The target was a DUF2288 domain-containing protein from Myxococcota, and the sequence used may represent just one domain of it.

Target sequence: MRETLLASMGPIEFSDIRAHLARGAVILVDPSLDLLEVGEAVARDDKARVGTWIEKGLIGKPTLEQIEAWSKIEGPAWTSLVVQPFVLIREGVTSNEPS

Starting binder, a nanobody of 126 residues: DVQLVESGGGLVQAGGSLRLSCAASGFTLSGDNMYWGRQAPGKGREWVSGIFNVLDHPAYASSVKGRFTISRDNAKNTLYLQMNNLKPEDTALYYCVKSDSSRRRIGADLDKFGYWGQGTQVTVSS

Predicted starting complex, target first:
């Protein structure tokens, strides 16, 4: 499972994010979280961990204001991870991280 | 235009049940975090329950957890609050609140939300 999720991880640009937004599949993950760790918890249906992150605002849906700002950025400025049927999105270029 | 219309309130005896409804129009209910709030006579507004637009995650105030259940029917664009084992302390005006997507659950933020229902009265007799 971890290897399959990791293989789906990669950079993504707004035009691809917009397609996922249109089908309601985008989950925005706060940069403080490890994207792969979040993906594993979602894939395992770990409601306690995922619920805690939701309630703290660390995962959620992007706001209309965020989407508008994203639409002005060219190139792959986000990282994606696929957990069918969802696409987890984290903003930005990572500096140093364990995954 | 955005409209929220609550119904289902009434007078019940302690231990009874009611189901509140909030019919939404002018927006797709599943696209936002939705909340139930209440205000008892002489008290401030209290957050009761919420349903987050991500994964339909429900949350409850400690005073109602285990007794109340929030849900929504996306086909009917309607939010529900099933209230069981009602107590006199649950007596209040109940209202639904629309917030923009991804906002955190914060009781104080209820006053800053742009769209409120008019409320439905729940009265629980001892």
């Amino acid at each position: 499972m971890r290897e399959t999720l990791l293989a789906s991880m990669g950079p993504i640009e707004f035009s691809d994010i917009r397609a996922h937004l249109a089908r309601g599949a985008v989950i925005l993950v706060d940069p403080s979280l490890d994207l792969l760790e979040v993906g594993e918890a979602v894939a395992r249906d770990d409601k306690a961990r995922v619920g805690t992150w939701i309630e703290k605002g660390l995962i959620g849906k992007p706001t209309l204001e965020q989407i508008e700002a994203w639409s002005k950025i060219e190139g792959p400025a986000w990282t994606s991870l696929v957990v069918q049927p969802f696409v987890l999105i984290r903003e930005g270029v990572t500096s140093n991280e364990p995954s | 235009d955005v409209q929220l219309v609550e119904s289902g309130g009434g007078l019940v005896q302690a231990g009874g049940s009611l189901r509140l409804s909030c019919a939404a129009s002018g927006f797709t209910l599943s696209g936002d975090n939705m909340y139930w709030g209440r205000q008892a006579p002489g008290k401030g507004r209290e957050w009761v329950s919420g349903i987050f637009n991500v994964l339909d995650h429900p949350a409850y105030a400690s005073s109602v957890k285990g007794r109340f259940t929030i849900s929504r029917d996306n086909a009917k664009n309607t939010l529900y609050l099933q209230m069981n084992n009602l107590k006199p302390e649950d007596t209040a005006l109940y209202y639904c609140v629309k917030s923009d997507s991804s906002r955190r659950r914060i009781g104080a933020d209820l006053d800053k939300f742009g769209y409120w229902g008019q409320g439905t009265q729940v009265t629980v007799s001892s």

The site combined helical residues (Val50, Gly51, Ile54, Glu55, Lys56), strand residues (Ile27, Leu28, Phe86) and loop residues (Gly57, Ile59, Gly60, Lys61, Thr63). Numbering runs sequentially along each chain, without an antibody scheme. All structures and changes in binding were computed, and none was measured at the bench.

The nanobody initially met this site mostly through its CDR2 loop, residues 52 to 59, while Ser102 in CDR3 hydrogen-bonded to the backbone of target Lys61. Every mutation was made in the binder, and each mutant was compared with the parent, meaning the best design up to that point.

The first mutant changed phenylalanine 52 to leucine, serine 101 to tyrosine and arginine 104 to tyrosine. Phe52 had rested against target Ile54 and Glu55, while in CDR3, Ser101 grazed target Thr63 and Arg104 grazed target Gly57. The mutant was predicted to grip far more loosely than the parent. It had no reliable placement on the target. Losing the ring at 52 or adding bulk to CDR3 could have been responsible.

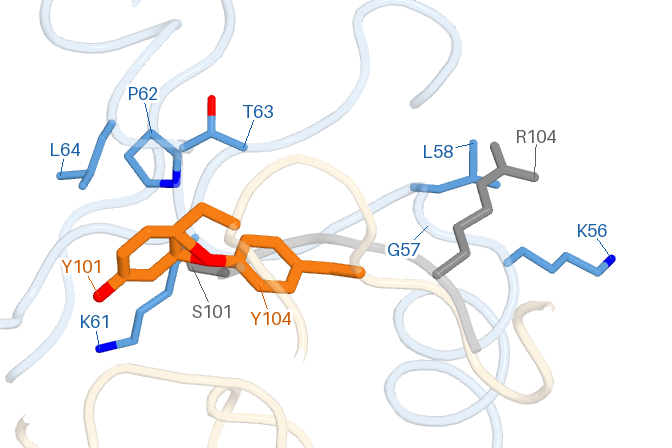
Arginine 104 and serine 101 to tyrosine, overlaid on the parent's pose near target Gly57 and Thr63, with old side chains gray, new ones orange and target residues blue. The close-ups each come from a single predicted structure, whose polar contacts are dashed; the text goes by what most predictions agree on, which may be fewer bonds.

Next came arginine 104 to glutamate alone, reversing the charge beside target Gly57. Its predicted affinity came out far behind the parent's, and no dependable complex emerged. So faint an original contact hardly explained this, though a negative charge may have been unwelcome in the vicinity of target Glu55.

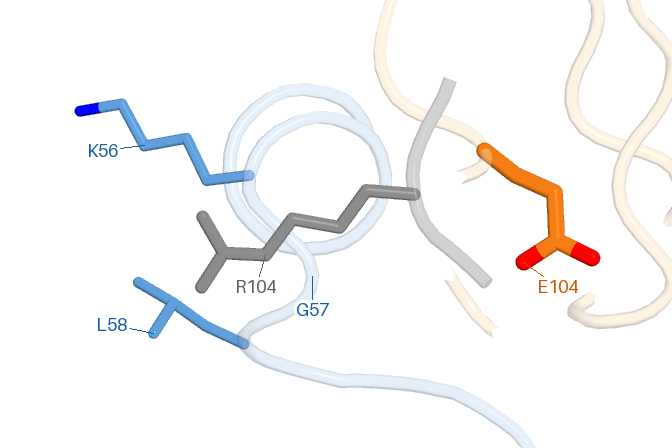
Arginine 104 to glutamate, overlaid on the parent's pose beside target Lys56, Gly57 and Leu58.

Leucine 55 to phenylalanine altered a CDR2 residue that had leaned on target Phe86. The mutation was predicted to help binding, and this mutant became the parent. The ring kept the contact with target Phe86 and also reached Ile27 and Val50. A broad aromatic side chain probably covered this hydrophobic patch more fully than leucine had.

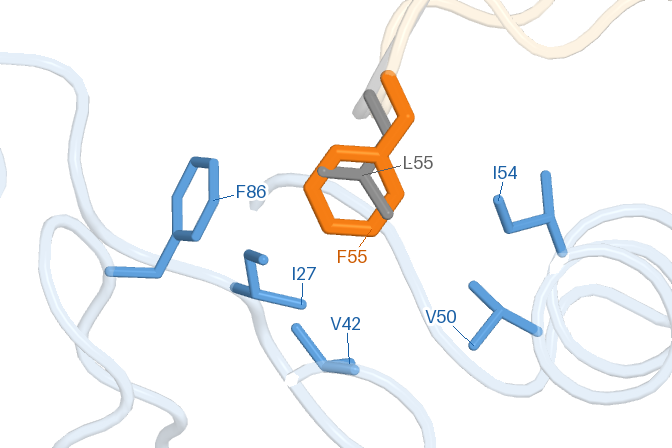
Leucine 55 to phenylalanine among target Ile27, Val50 and Phe86.

Another mutant combined phenylalanine 55 to glycine, histidine 57 to arginine and arginine 104 to isoleucine. Phe55 had covered the hydrophobic patch, and Arg104 had brushed target Gly57 and Thr63. His57 had lain against target Gly51, Ile54 and Glu55, hydrogen-bonding to the glutamate. The modelled grip was much looser than the parent's, with no convincing docked arrangement. Stripping away the ring at 55 was a plausible cause, although either other mutation could have contributed.

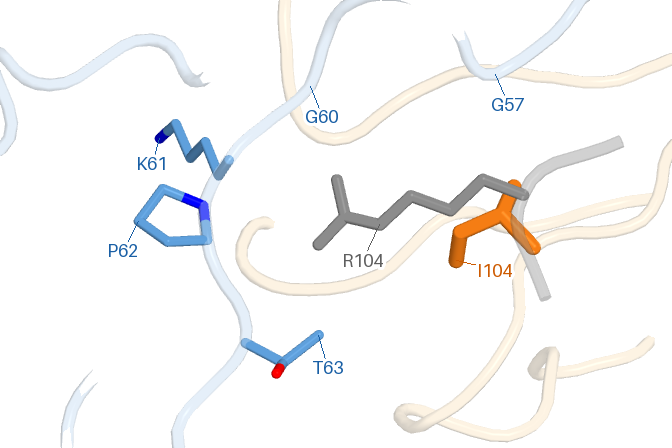
Arginine 104 to isoleucine, overlaid on the parent's pose near target Gly57, Lys61 and Thr63.

Asparagine 53 to glutamine was paired with alanine 59 to tyrosine. These CDR2 residues had touched target Lys61 and Glu55, respectively. In predicted affinity the pair fell far behind the parent, and its position on the target was uncertain. Tyrosine may have been too large for the space alanine occupied, but it was not tested alone.

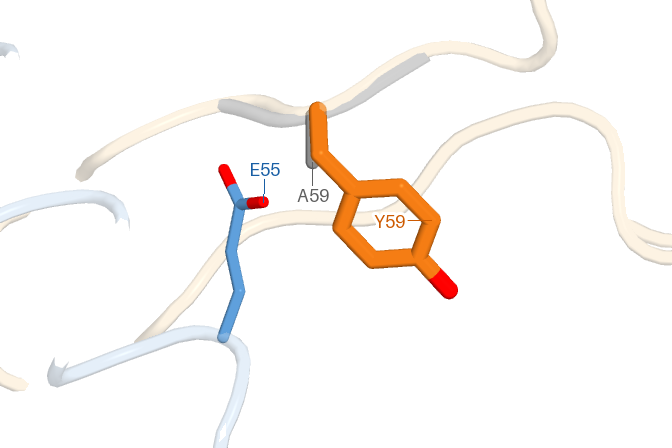
Alanine 59 to tyrosine, overlaid on the parent's pose beside target Glu55.

Phenylalanine 55 to isoleucine, with arginine 104 to serine, replaced the ring against target Ile27, Val50 and Phe86 and shortened the side chain skimming target Gly57 and Thr63. The combination was computed to hinder binding severely. No trustworthy binding geometry remained, and this mutant alone could not show which mutation mattered.

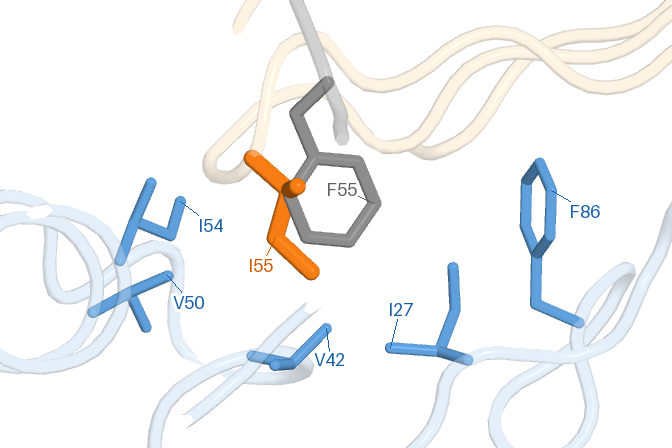
Phenylalanine 55 to isoleucine among target Ile27, Val50 and Phe86.

Within CDR3, arginine 104 to histidine accompanied isoleucine 106 to valine. Arg104 had lightly touched target Gly57 and Thr63, and Ile106 had rested on target Glu55. The mutant was expected to grip about as tightly as the parent, which was retained. His104 made no lasting contact, while Val106 stayed against target Glu55 and formed a backbone-to-backbone hydrogen bond with it. Arginine was evidently not essential at 104, at least alongside this valine.

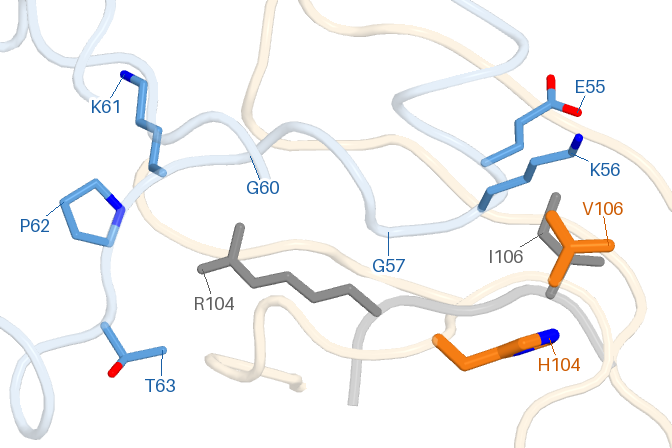
Arginine 104 to histidine and isoleucine 106 to valine near target Glu55, Gly57 and Thr63.

Phenylalanine 55 to isoleucine was then made by itself, at the patch formed by target Ile27, Val50 and Phe86. Its computed affinity trailed the parent's by a wide margin, and it found no well-defined placement. This mutation was therefore sufficient to account for the earlier result with serine at 104. Since leucine had been workable here, hydrophobicity alone seemed insufficient. Isoleucine branches right next to the backbone, which may have suited the loop or the patch poorly.

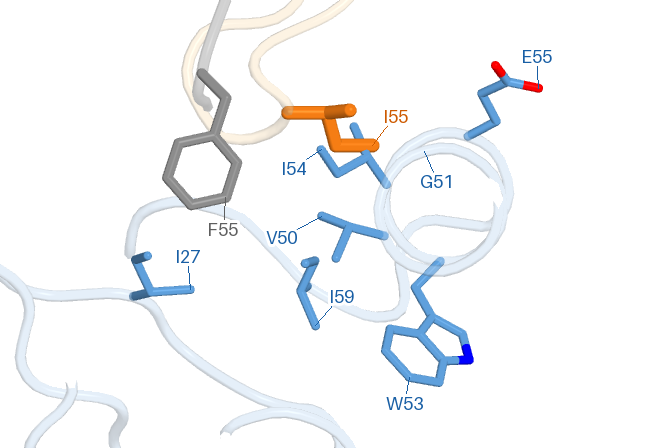
Phenylalanine 55 to isoleucine, overlaid on the parent's pose near target Ile27, Val50 and Ile54.

Arginine 105 to asparagine was tried with isoleucine 106 to valine. Arg105 had no persistent partner, whereas Ile106 lay against target Glu55. The pair was predicted to be binding-neutral and was not kept. Asn105 brushed target Glu55, Lys56 and Gly57, but this time Val106 made no consistent contact. This stretch of CDR3 seemed able to trade light contacts at little cost.

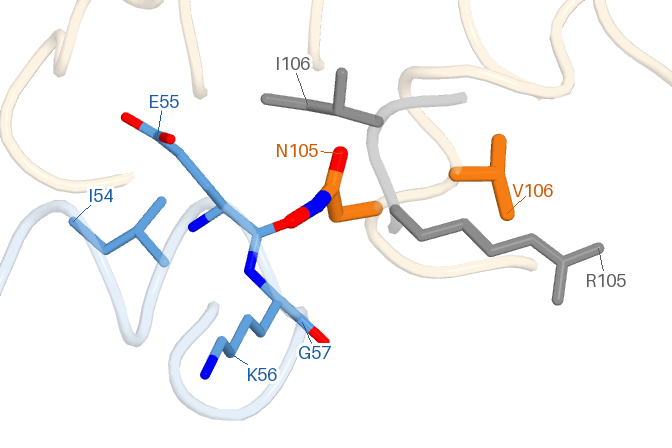
Arginine 105 to asparagine and isoleucine 106 to valine beside target Glu55, Lys56 and Gly57.

Valine 54 to leucine came with serine 101 to glycine. In the parent, Val54 touched target Ile54 and Gly60, and Ser101 just reached target Thr63. This mutant was predicted to grip more tightly and became the new parent. Leu54 kept the valine's contacts and extended to target Ile27 and Ile59, while Gly101 still only grazed target Thr63. Better filling of the space among the target's isoleucines was the likely reason, although the glycine's share was not separated out.

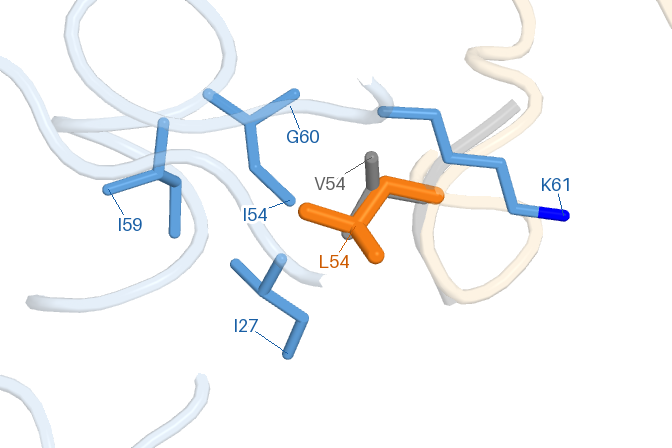
Valine 54 to leucine among target Ile27, Ile54, Ile59 and Gly60.

The next mutant carried glycine 31 to aspartate, arginine 103 to serine and isoleucine 106 to alanine. Gly31, in CDR1, had no regular contact. Arg103 had lain on target Leu28 and hydrogen-bonded to target Gln66, while Ile106 touched target Glu55 and shared a backbone hydrogen bond with it. The predicted affinity came out ahead, and all three mutations passed into the parent. Neither Asp31 nor Ser103 engaged the target consistently, and Ala106 preserved both interactions with target Glu55. The contacts did not explain the gain, but they showed that a small residue could serve at 106.

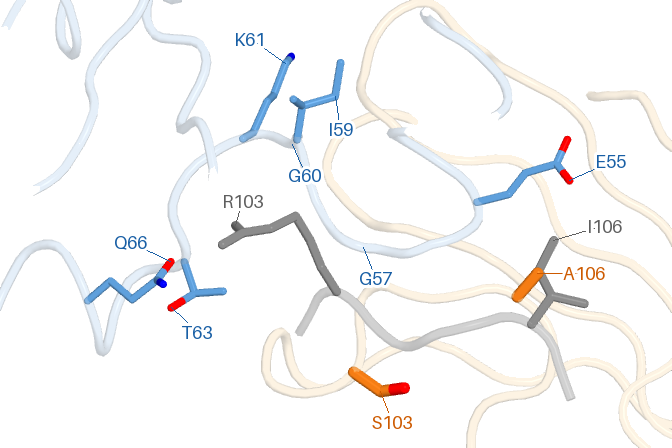
Arginine 103 to serine and isoleucine 106 to alanine near target Glu55, Lys61 and Gln66.

Aspartate 32 to tyrosine was combined with phenylalanine 52 to tryptophan. Asp32, in CDR1, had no stable partner, and Phe52 now rested only on target Ile54. The pair was predicted to hinder binding and was dropped. Tyr32 gained no lasting contact, while Trp52 touched both target Ile54 and Glu55. The larger ring may have fitted the helix less comfortably despite reaching more of it.

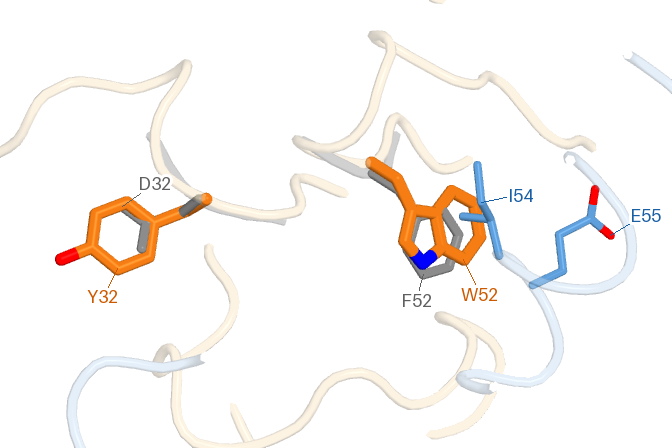
Phenylalanine 52 to tryptophan and aspartate 32 to tyrosine, shown with target Ile54 and Glu55.

Leucine 54 to asparagine changed the side chain nestled among target Ile27, Ile54, Ile59 and Gly60. The expected grip was far looser than the parent's, and no credible bound arrangement was found. Asparagine resembles leucine in shape, but its amide needs hydrogen-bond partners, which these nonpolar side chains could not supply. That mismatch probably explained why valine and leucine served here and asparagine did not.

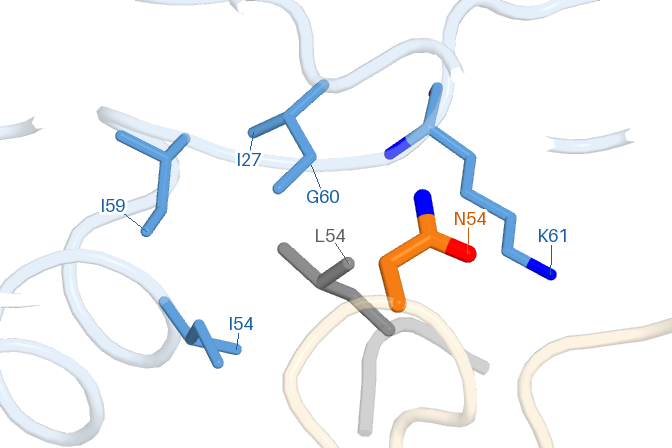
Leucine 54 to asparagine, overlaid on the parent's pose among target Ile27, Ile54 and Ile59.

Phenylalanine 52 to tryptophan was also joined by arginine 104 to leucine and glycine 107 to valine. Phe52 had touched target Ile54, Arg104 had skimmed target Leu28, Ile54, Gly57, Gly60 and Lys61, and Gly107 had no steady partner. Modelled affinity came out far behind the parent's. Trp52 lay against target Ile54 and Glu55 and hydrogen-bonded to the isoleucine's backbone, Leu104 settled on target Gly57, and Val107 grazed target Glu55. Meanwhile, binder Arg105 lost a contact with target Lys56, and binder Ala106 lost both its packing and its backbone bond with target Glu55. The mutations may together have displaced this part of CDR3.

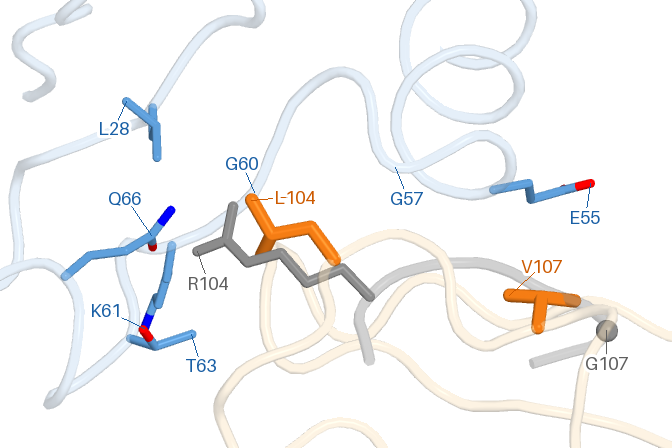
Arginine 104 to leucine and glycine 107 to valine near target Glu55, Gly57 and Lys61.

Aspartate 32 to tyrosine was then paired with asparagine 53 to glutamine. Asp32 had no enduring contact, and Asn53 lay against target Lys61. The pair was computed to be binding-neutral, so the parent stayed. Tyr32 brushed target Leu64, and Gln53 maintained the lysine contact. Their tolerance here suggested that Trp52 and Tyr59, their respective earlier companions, had caused those predicted losses, though the Tyr59 mutant had a different parent.

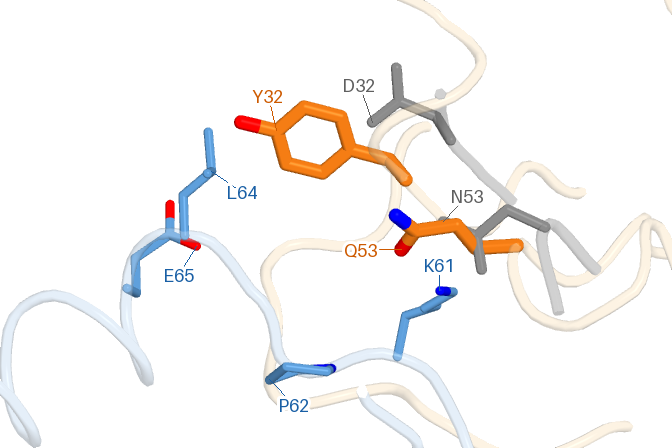
Asparagine 53 to glutamine and aspartate 32 to tyrosine near target Lys61 and Leu64.

Another pairing was phenylalanine 52 to tryptophan with aspartate 100 to proline. Phe52 had rested on target Ile54, while Asp100 in CDR3 had no regular partner. The mutant was predicted to grip more loosely than the parent. Trp52 again touched target Ile54 and Glu55, and Pro100 made no sustained contact. Every mutant containing Trp52 had lost ground, which implicated the larger ring, although it was never tested alone.

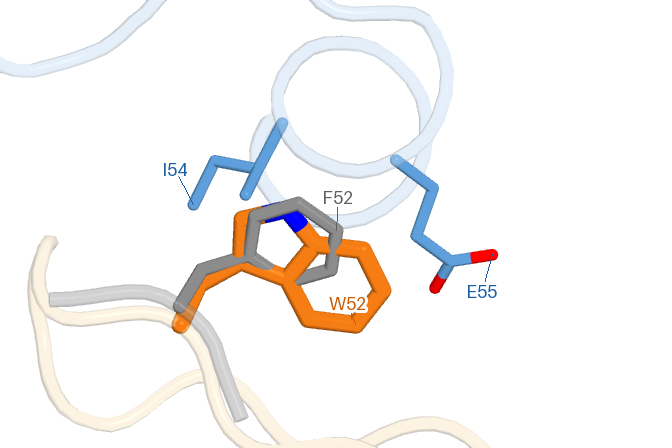
Phenylalanine 52 to tryptophan beside target Ile54 and Glu55.

Phenylalanine 52 to glutamate exchanged the ring on target Ile54 for a carboxylate. Predicted affinity fell far short of the parent's, and the binder could not be placed with assurance. The mutation probably both removed a hydrophobic contact and brought a negative charge close to target Glu55.

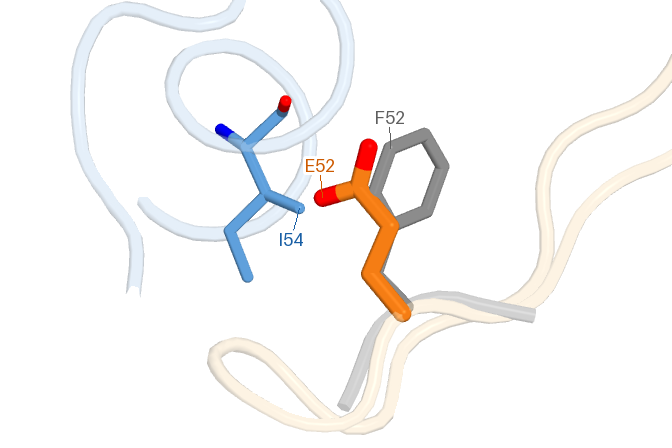
Phenylalanine 52 to glutamate, overlaid on the parent's pose beside target Ile54.

The best design overall thus carried glycine 31 to aspartate, valine 54 to leucine, leucine 55 to phenylalanine, serine 101 to glycine, arginine 103 to serine and isoleucine 106 to alanine. It was predicted to bind far better than the starting nanobody, through a confidently modelled interface.

Final sequence: DVQLVESGGGLVQAGGSLRLSCAASGFTLSDDNMYWGRQAPGKGREWVSGIFNLFDHPAYASSVKGRFTISRDNAKNTLYLQMNNLKPEDTALYYCVKSDGSSRRAGADLDKFGYWGQGTQVTVSS

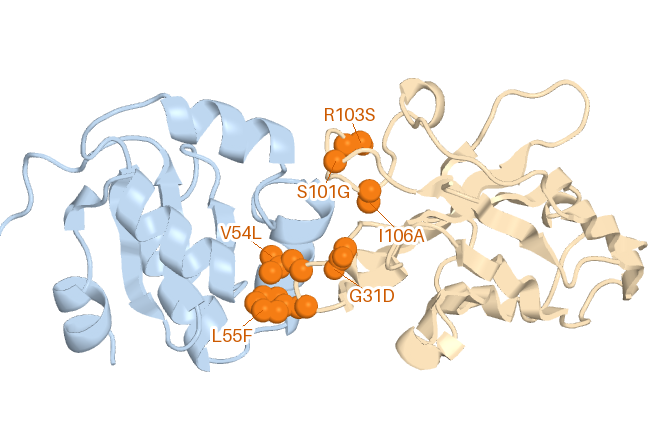
The whole final complex, with the target pale blue, the binder pale orange and side chains that differ from the start as orange spheres.

The predictions favored a hydrophobic core in the binder's CDR2: phenylalanine at 55 against target Ile27, Val50 and Phe86, leucine at 54 among the target's isoleucines, and phenylalanine at 52 on target Ile54. Around this core, binder His57 hydrogen-bonded to target Glu55, little Ala59 sat against the same residue, and either asparagine or glutamine at 53 met target Lys61. In CDR3, Arg105 touched target Lys56 but had appeared replaceable in an earlier parent, and alanine sufficed at 106, where the hydrogen bond to target Glu55 used the backbone.

The clearest things to avoid, each tested alone, were isoleucine at 55, asparagine at 54 and glutamate at 52 or 104. Tryptophan at 52 and tyrosine at 59 were disfavored on less direct evidence. Above all, the predictions favored nonpolar side chains of matching size and shape on the target's hydrophobic patch, with acidic residues kept away from its Glu55.